# Fitting a minibinder to a Microbacteriaceae transcriptional regulator

The binder covers a mostly helical surface of its target, a transcriptional regulator from Microbacteriaceae, where nonpolar side chains lie beside a patch of histidines and arginines. The binder has 63 residues and three helices. All structures and outcomes described here come from computation, and none has been measured at the bench.

Target sequence: MSVHPRERLVPELLHPLRLSIVAKIVGTHSITFRELRDDLGVSDAALSRHCSNLEAAGLVSVTKTFIGKTARTRLSMTTDGEVRWQSHRTAFCELIGVDTGPLSATEPTGDAAPADDATPHPHRRARS

Starting binder: SSSGNDLFVFMALAAYDYLLEQRAAGEIEVDEDDLEMDRRLVRRTLRRYPRYARRYAARRAAQ

Predicted starting complex, target first:
């Protein structure tokens, strides 16, 4: 059925904190809830709310893993989430006047986060 | 100071501006707790990346 408008923007990513969450997950390929919380400097409640929204939107996958006996909540991008993230980046830059060009004039190289080395494996069937 | 970090920083700041514009226009409703968290992130970002603070201010003045 109709899930979301066919607009090029992903509404969930218009929130700076949700945008930051997704960008961090993409950059690290997979990250624990605790690592993400500490890196963004937000409360557990705020992070949990935004991650739940991103998961419900099909952008992020939440799984439990174990380090010894301790359960850890991990976050990674879904296959659909990767596609929608790239589309959102392009559309948002167009919406705000392609401002990445002016900002990129200084230094367009990547940071320490390995975004180009994070190749998500299909976790879900692709949707378009 | 990296370009990948720079793109993310710019997108986050621009998203905040767009969110505020849409709320002020009555086009969206924003949960106040979410807005406060977004605001704190933006303030931290501008403090940590002074080059972007200058560009951000210039972009806002042009709007």
């Amino acid at each position: 059925m109709s899930v979301h408008p066919r607009e090029r923007l992903v509404p969930e990513l218009l929130h700076p904190l949700r945008l930051s969450i997704v960008a961090k997950i993409v950059g690290t390929h997979s990250i624990t809830f605790r690592e993400l919380r500490d890196d963004l400097g937000v409360s557990d409640a705020a992070l949990s709310r935004h991650c739940s929204n991103l998961e419900a939107a099909g952008l992020v996958s939440v799984t439990k893993t174990f380090i010894g006996k301790t359960a850890r909540t991990r976050l990674s991008m879904t296959t659909d989430g990767e596609v929608r993230w790239q589309s959102h980046r392009t559309a948002f830059c167009e919406l705000i006047g392609v401002d990445t060009g002016p900002l990129s004039a200084t230094e367009p190289t990547g940071d320490a986060a390995p975004a180009d080395d994070a190749t998500p494996h299909p976790h879900r069937r692709a949707r378009s | 100071s990296s370009s990948g970090n720079d793109l993310f920083v710019f997108m986050a700041l621009a998203a905040y501006d767009y969110l505020l514009e849409q709320r002020a226009a009555g086009e969206i409703e924003v949960d106040e707790d979410d807005l406060e968290m977004d605001r704190r992130l933006v303030r931290r970002t501008l403090r940590r990346y002074p080059r972007y603070a200058r560009r951000y201010a210039a972009r806002r003045a042009a709007q």

Each step makes one change to the reference, meaning the best design so far.

## Helices 1 and 2 and the histidine–arginine patch

What does Ser3→Lys do at the start of the binder's helix 1?

Predicted affinity stays about the same, so serine is kept. Ser3 touches and hydrogen-bonds to target Thr109, whereas lysine finds no lasting partner. That bond appears to contribute little.

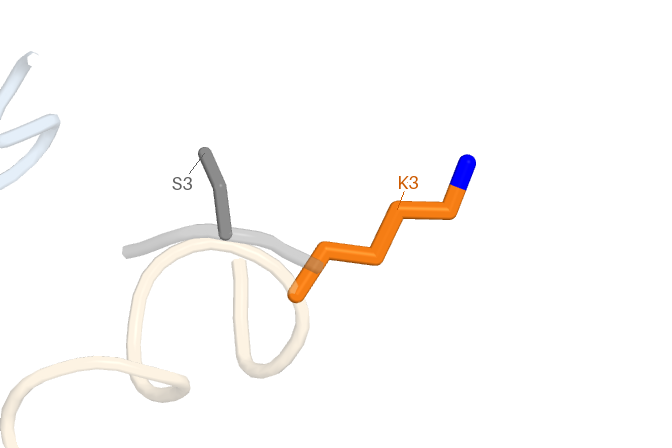
Ser3→Lys, with the old binder laid onto the new pose, the old side chain gray and the new one orange; target residues, blue in close-ups, are too distant to appear here. Throughout, dashed lines are the polar contacts of just the one model drawn; a bond that most other predictions lack is treated as absent in the text.

How does the binder fare with Asp38→Met in helix 2?

It is predicted to bind more weakly, and the change is dropped. Asp38 rests against target His15 and Pro16 and hydrogen-bonds to His15 and the Leu17 backbone. The variant cannot be placed reliably, so the cause is uncertain, but methionine may be too long for this spot.

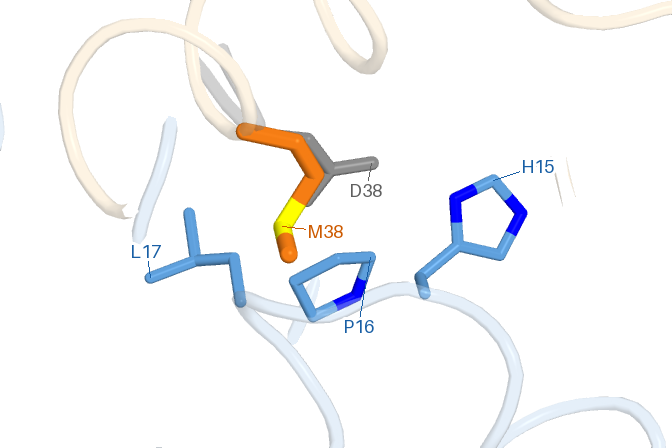
Asp38→Met, laid onto the earlier pose, with target His15, Pro16 and Leu17.

What follows from Ala15→Tyr, midway along helix 1?

Computed binding goes down, and alanine stays. Its methyl group lies against target Phe92, while the tyrosine variant has no dependable binding arrangement. A plausible reading is that the helix runs too close to the target here to admit a ring.

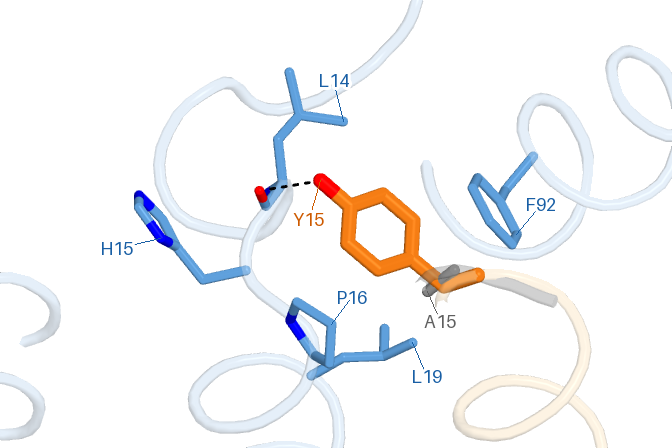
Ala15→Tyr with target Leu14, His15, Pro16, Leu19 and Phe92.

Does adding a charge through Gly4→Asp matter?

Computed binding hardly moves, leaving the reference as it is. Glycine has no stable contact, and aspartate forms a salt bridge with target Arg89. The binder also shifts, bringing its Phe8 onto target Leu19 but breaking the bridges from its Asp31 and Asp34 to target Arg49 and Arg18, respectively. The gains and losses may cancel.

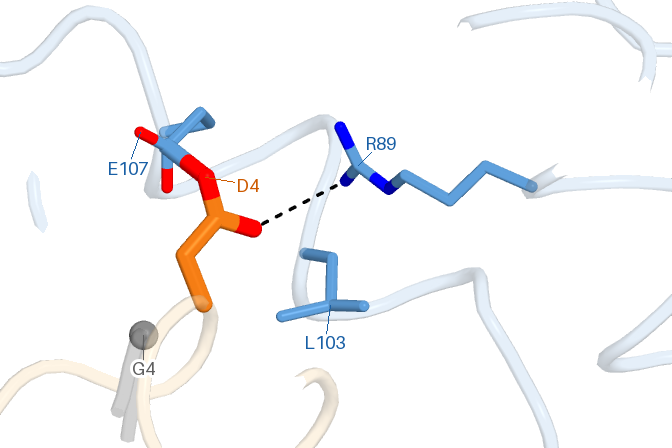
Gly4→Asp, with the old binder laid onto the new pose, near target Arg89, Leu103 and Glu107.

What about removing a charge through Asp34→Gly?

This change is predicted to diminish binding and is set aside. From helix 2, Asp34 forms salt bridges with target Arg18 and Arg49 and leans on His50. No trustworthy pose emerges for the variant, but glycine cannot pair with these positive charges, and its flexibility may also loosen the helix.

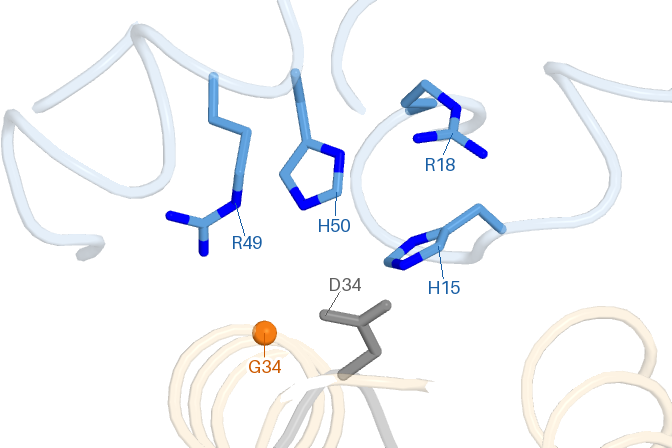
Asp34→Gly with target His15, Arg18, Arg49 and His50.

## The surface around target Pro16 and Leu19, and its flanks

How does Ala12→Leu in helix 1 affect the design?

Predicted affinity is far higher, and this variant becomes the reference. Alanine only grazes target Pro16, Leu19 and Ser20, whereas leucine settles against Pro16 and Leu19, probably filling a nonpolar gap.

As the pose adjusts, binder Leu7, Phe8 and Met11 gain contact with target Arg89, Leu19 and Trp85, respectively. Binder Ala15 and Tyr18 leave target Phe92, and binder Asp34 loses its bridge to target Arg18. One side chain can thus rearrange contacts well beyond its own.

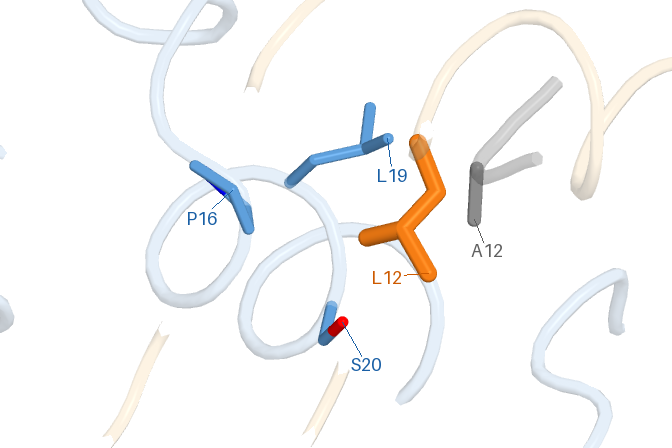
Ala12→Leu with target Pro16, Leu19 and Ser20.

One helical turn away, what comes of Phe8→Leu?

The change is expected to reduce affinity, so phenylalanine remains. Its ring spans target Leu19, Ser20 and Ala23, while leucine, in a shifted pose, reaches only Ala23. Both are nonpolar, which suggests that the ring's breadth matters.

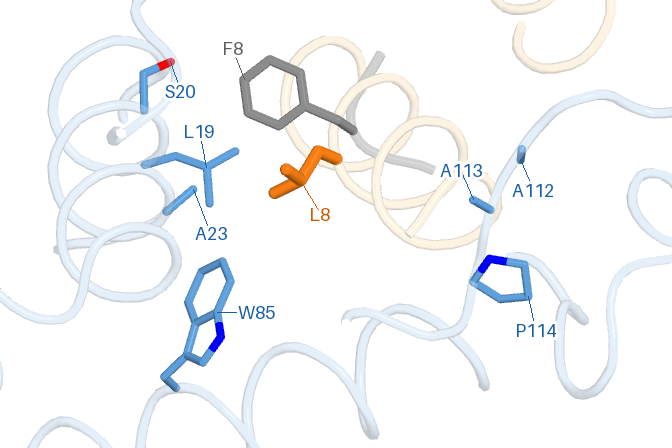
Phe8→Leu with target residues including Leu19, Ser20, Ala23 and Trp85.

What is the effect of Arg59→Lys in helix 3?

Predicted affinity is essentially unchanged, and arginine is retained. Arg59 hydrogen-bonds to the backbone of target Ile96. With lysine, the binder moves and the side chain lies against target Ile96 and Thr100, apparently an even trade.

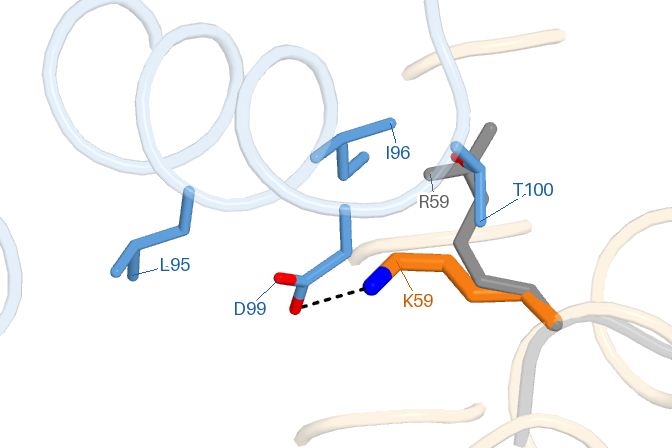
Arg59→Lys, with the old binder laid onto the new pose, beside target Leu95, Ile96, Asp99 and Thr100.

How does Val42→Phe in helix 2 turn out?

The variant is predicted to bind far more weakly and is discarded. Valine just brushes target Pro16, and phenylalanine makes no persistent target contact. These contacts do not explain so large a loss, though the ring might disturb the packing between the binder's own helices.

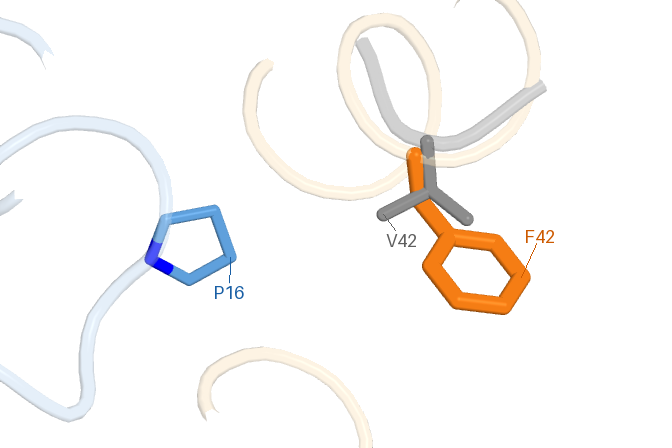
Val42→Phe with target Pro16.

Back in helix 1, where does Leu12→Gly lead?

Computed binding goes down sharply, and leucine keeps its place. Glycine scarcely reaches target Pro16 and Leu19, which leucine covers. In the altered pose, binder Leu7 parts from target Arg89 and Cys93, and binder Met11 from target Leu19. New contacts from binder Ala15 and Tyr18, including those to target Phe92, evidently fail to compensate. Together with the alanine result, this points to a need for nonpolar bulk at position 12.

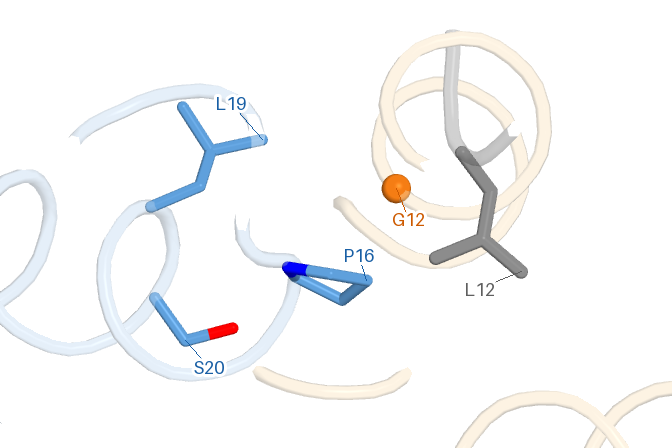
Leu12→Gly with target Pro16, Leu19 and Ser20.

## Beside the target's C-terminal tail

Does Asn5→Ser, early in helix 1, make a difference?

The variant is predicted to bind about as tightly as the reference and is not adopted. Asparagine only skims target Ala112, and serine holds no regular contact once the pose shifts. There seems to be little here to lose.

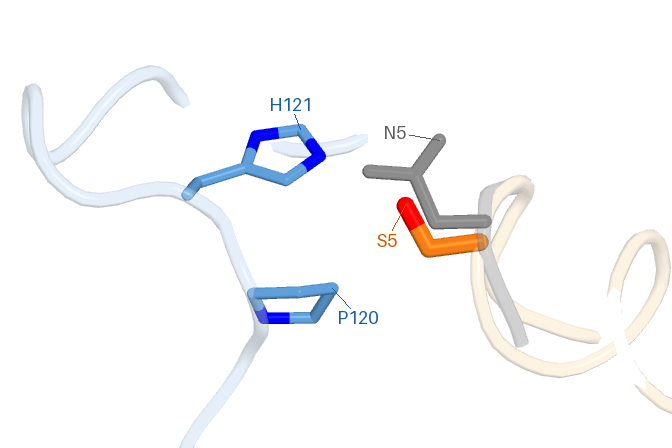
Asn5→Ser, with the old binder laid onto the new pose, near target Pro120 and His121.

What happens with Arg48→Lys in helix 2?

Computed binding holds level, and the reference stands. Arginine has no consistent target partner, and lysine makes only glancing contact with target Asp111. Opposite charges that meet so loosely probably add little.

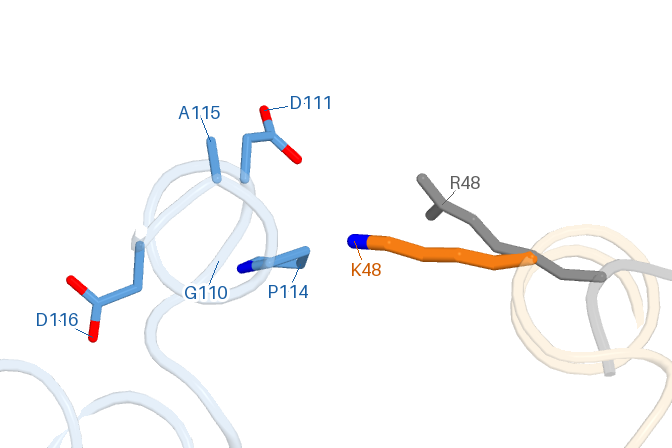
Arg48→Lys with target Gly110, Asp111, Pro114, Ala115 and Asp116.

## Around target His15 and out to the margins

How does the interface respond to Ala15→Gln?

Predicted affinity is lower, so alanine stays. In the current reference it sits against target Leu14 and His15. Glutamine hydrogen-bonds to target His88 and the backbones of Leu13 and Leu14, and touches Leu19 and Phe92.

The binder shifts and gains some packing elsewhere, but its Leu7 loses target Arg89 and Cys93, and its Met11 loses target Trp85. As with tyrosine, a larger side chain seems to unseat helix 1, a cost that new hydrogen bonds need not repay.

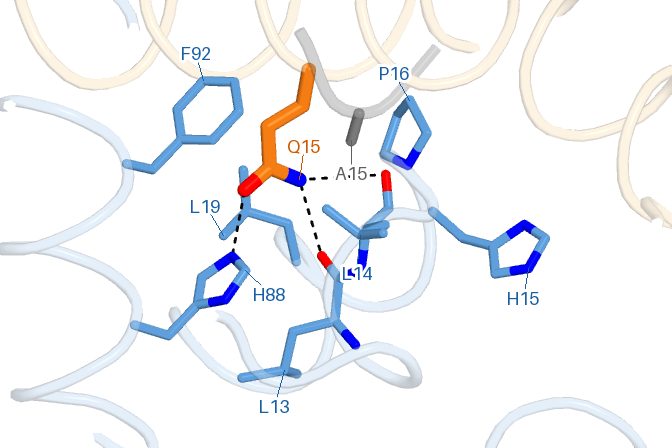
Ala15→Gln with target Leu13, Leu14, His15, Pro16, Leu19, His88 and Phe92.

What does Leu35→Asp do in helix 2?

This step leaves expected affinity about where it was and is not carried forward. The pose moves, but neither side chain keeps in touch with the target, which may be why such different chemistry is tolerated.

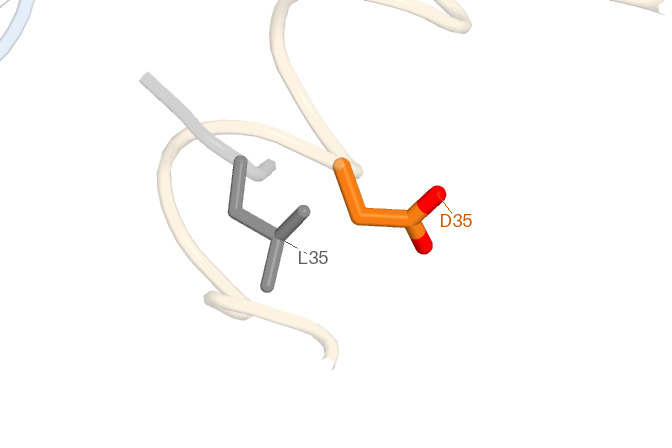
Leu35→Asp, with no target residue near enough to draw.

How does Asp38→Thr compare with the reference?

It is predicted to boost binding and gives the new reference. Threonine keeps aspartate's contact with target Pro16 but gives up the hydrogen bond to the Leu17 backbone. In the adjusted pose, binder Leu19 meets target Pro16 and binder Asp34 hydrogen-bonds to target His15, which binder Ala15 no longer touches. Given the methionine result, a compact side chain may matter more here than a negative charge.

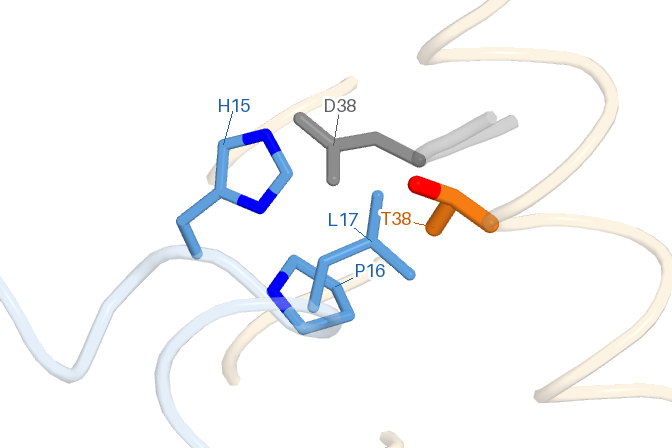
Asp38→Thr with target His15, Pro16 and Leu17.

What results from Asp6→Glu in helix 1?

The variant is predicted to bind more tightly and takes over as the reference. The pose shifts, but neither residue has a sustained target contact, so contacts offer no explanation. Glutamate generally favors helices more than aspartate does and might steady helix 1.

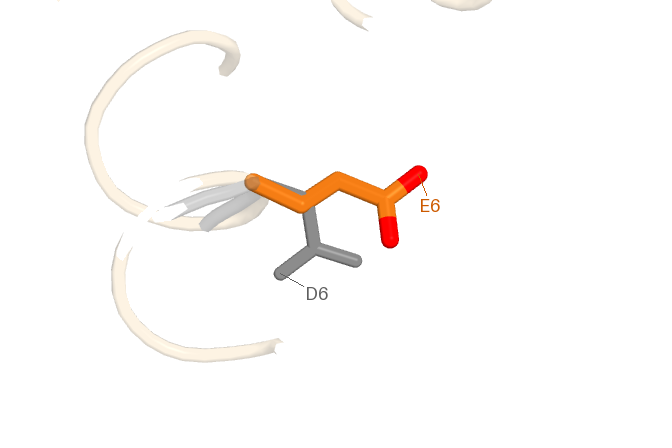
Asp6→Glu, with the old binder laid onto the new pose and no target residue close enough to show.

How does the design fare with Arg48→Met?

Computed binding is much the same, and arginine remains. It has no firm target contact, and methionine only flits against target Ala115, Asp116 and Ala118. As with lysine, light contact with the tail appears to count for little.

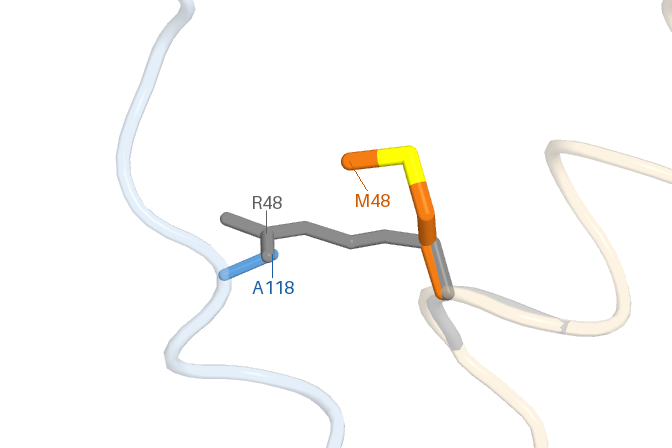
Arg48→Met, with the old binder laid onto the new pose, near target Ala118.

## The whole interface

The best design carries Asp6→Glu/Ala12→Leu/Asp38→Thr. Its predicted affinity is far higher than that of the starting binder, and its interface is modelled with confidence.

Final binder: SSSGNELFVFMLLAAYDYLLEQRAAGEIEVDEDDLEMTRRLVRRTLRRYPRYARRYAARRAAQ

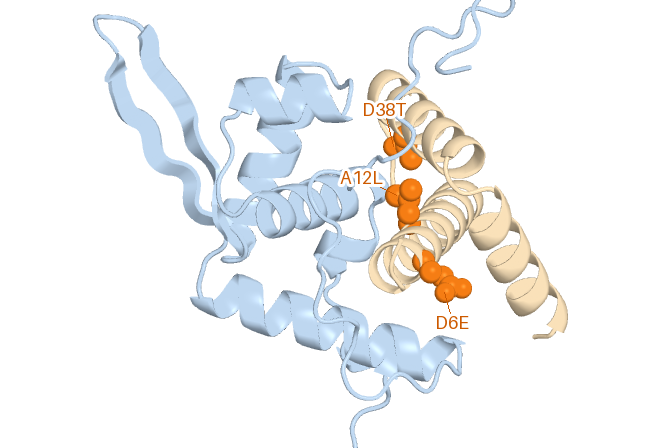
The final complex, with the target pale blue, the binder pale orange and the side chains from Asp6→Glu/Ala12→Leu/Asp38→Thr as orange spheres.

The predictions favor a nonpolar face on helix 1 with side chains sized to the target: leucine at position 12 against target Pro16 and Leu19, a broad ring at 8 across target Leu19, Ser20 and Ala23, and a small alanine at 15. Binder Leu7, Phe10, Met11 and Ala14 extend this face around target Phe92, although no step tests them.

On helix 2, they favor aspartate at 34, facing target His15, Arg49 and His50, and a compact threonine at 38 against target Pro16. Away from direct contact, glutamate is preferred to aspartate at 6, while the changes tried at binder positions 3, 4, 5, 35, 48 and 59 make little predicted difference.

The changes to avoid, by these predictions, are shrinking binder positions 8 or 12, stripping the acidic side chain from 34, and placing long or bulky residues at 15, 38 or 42.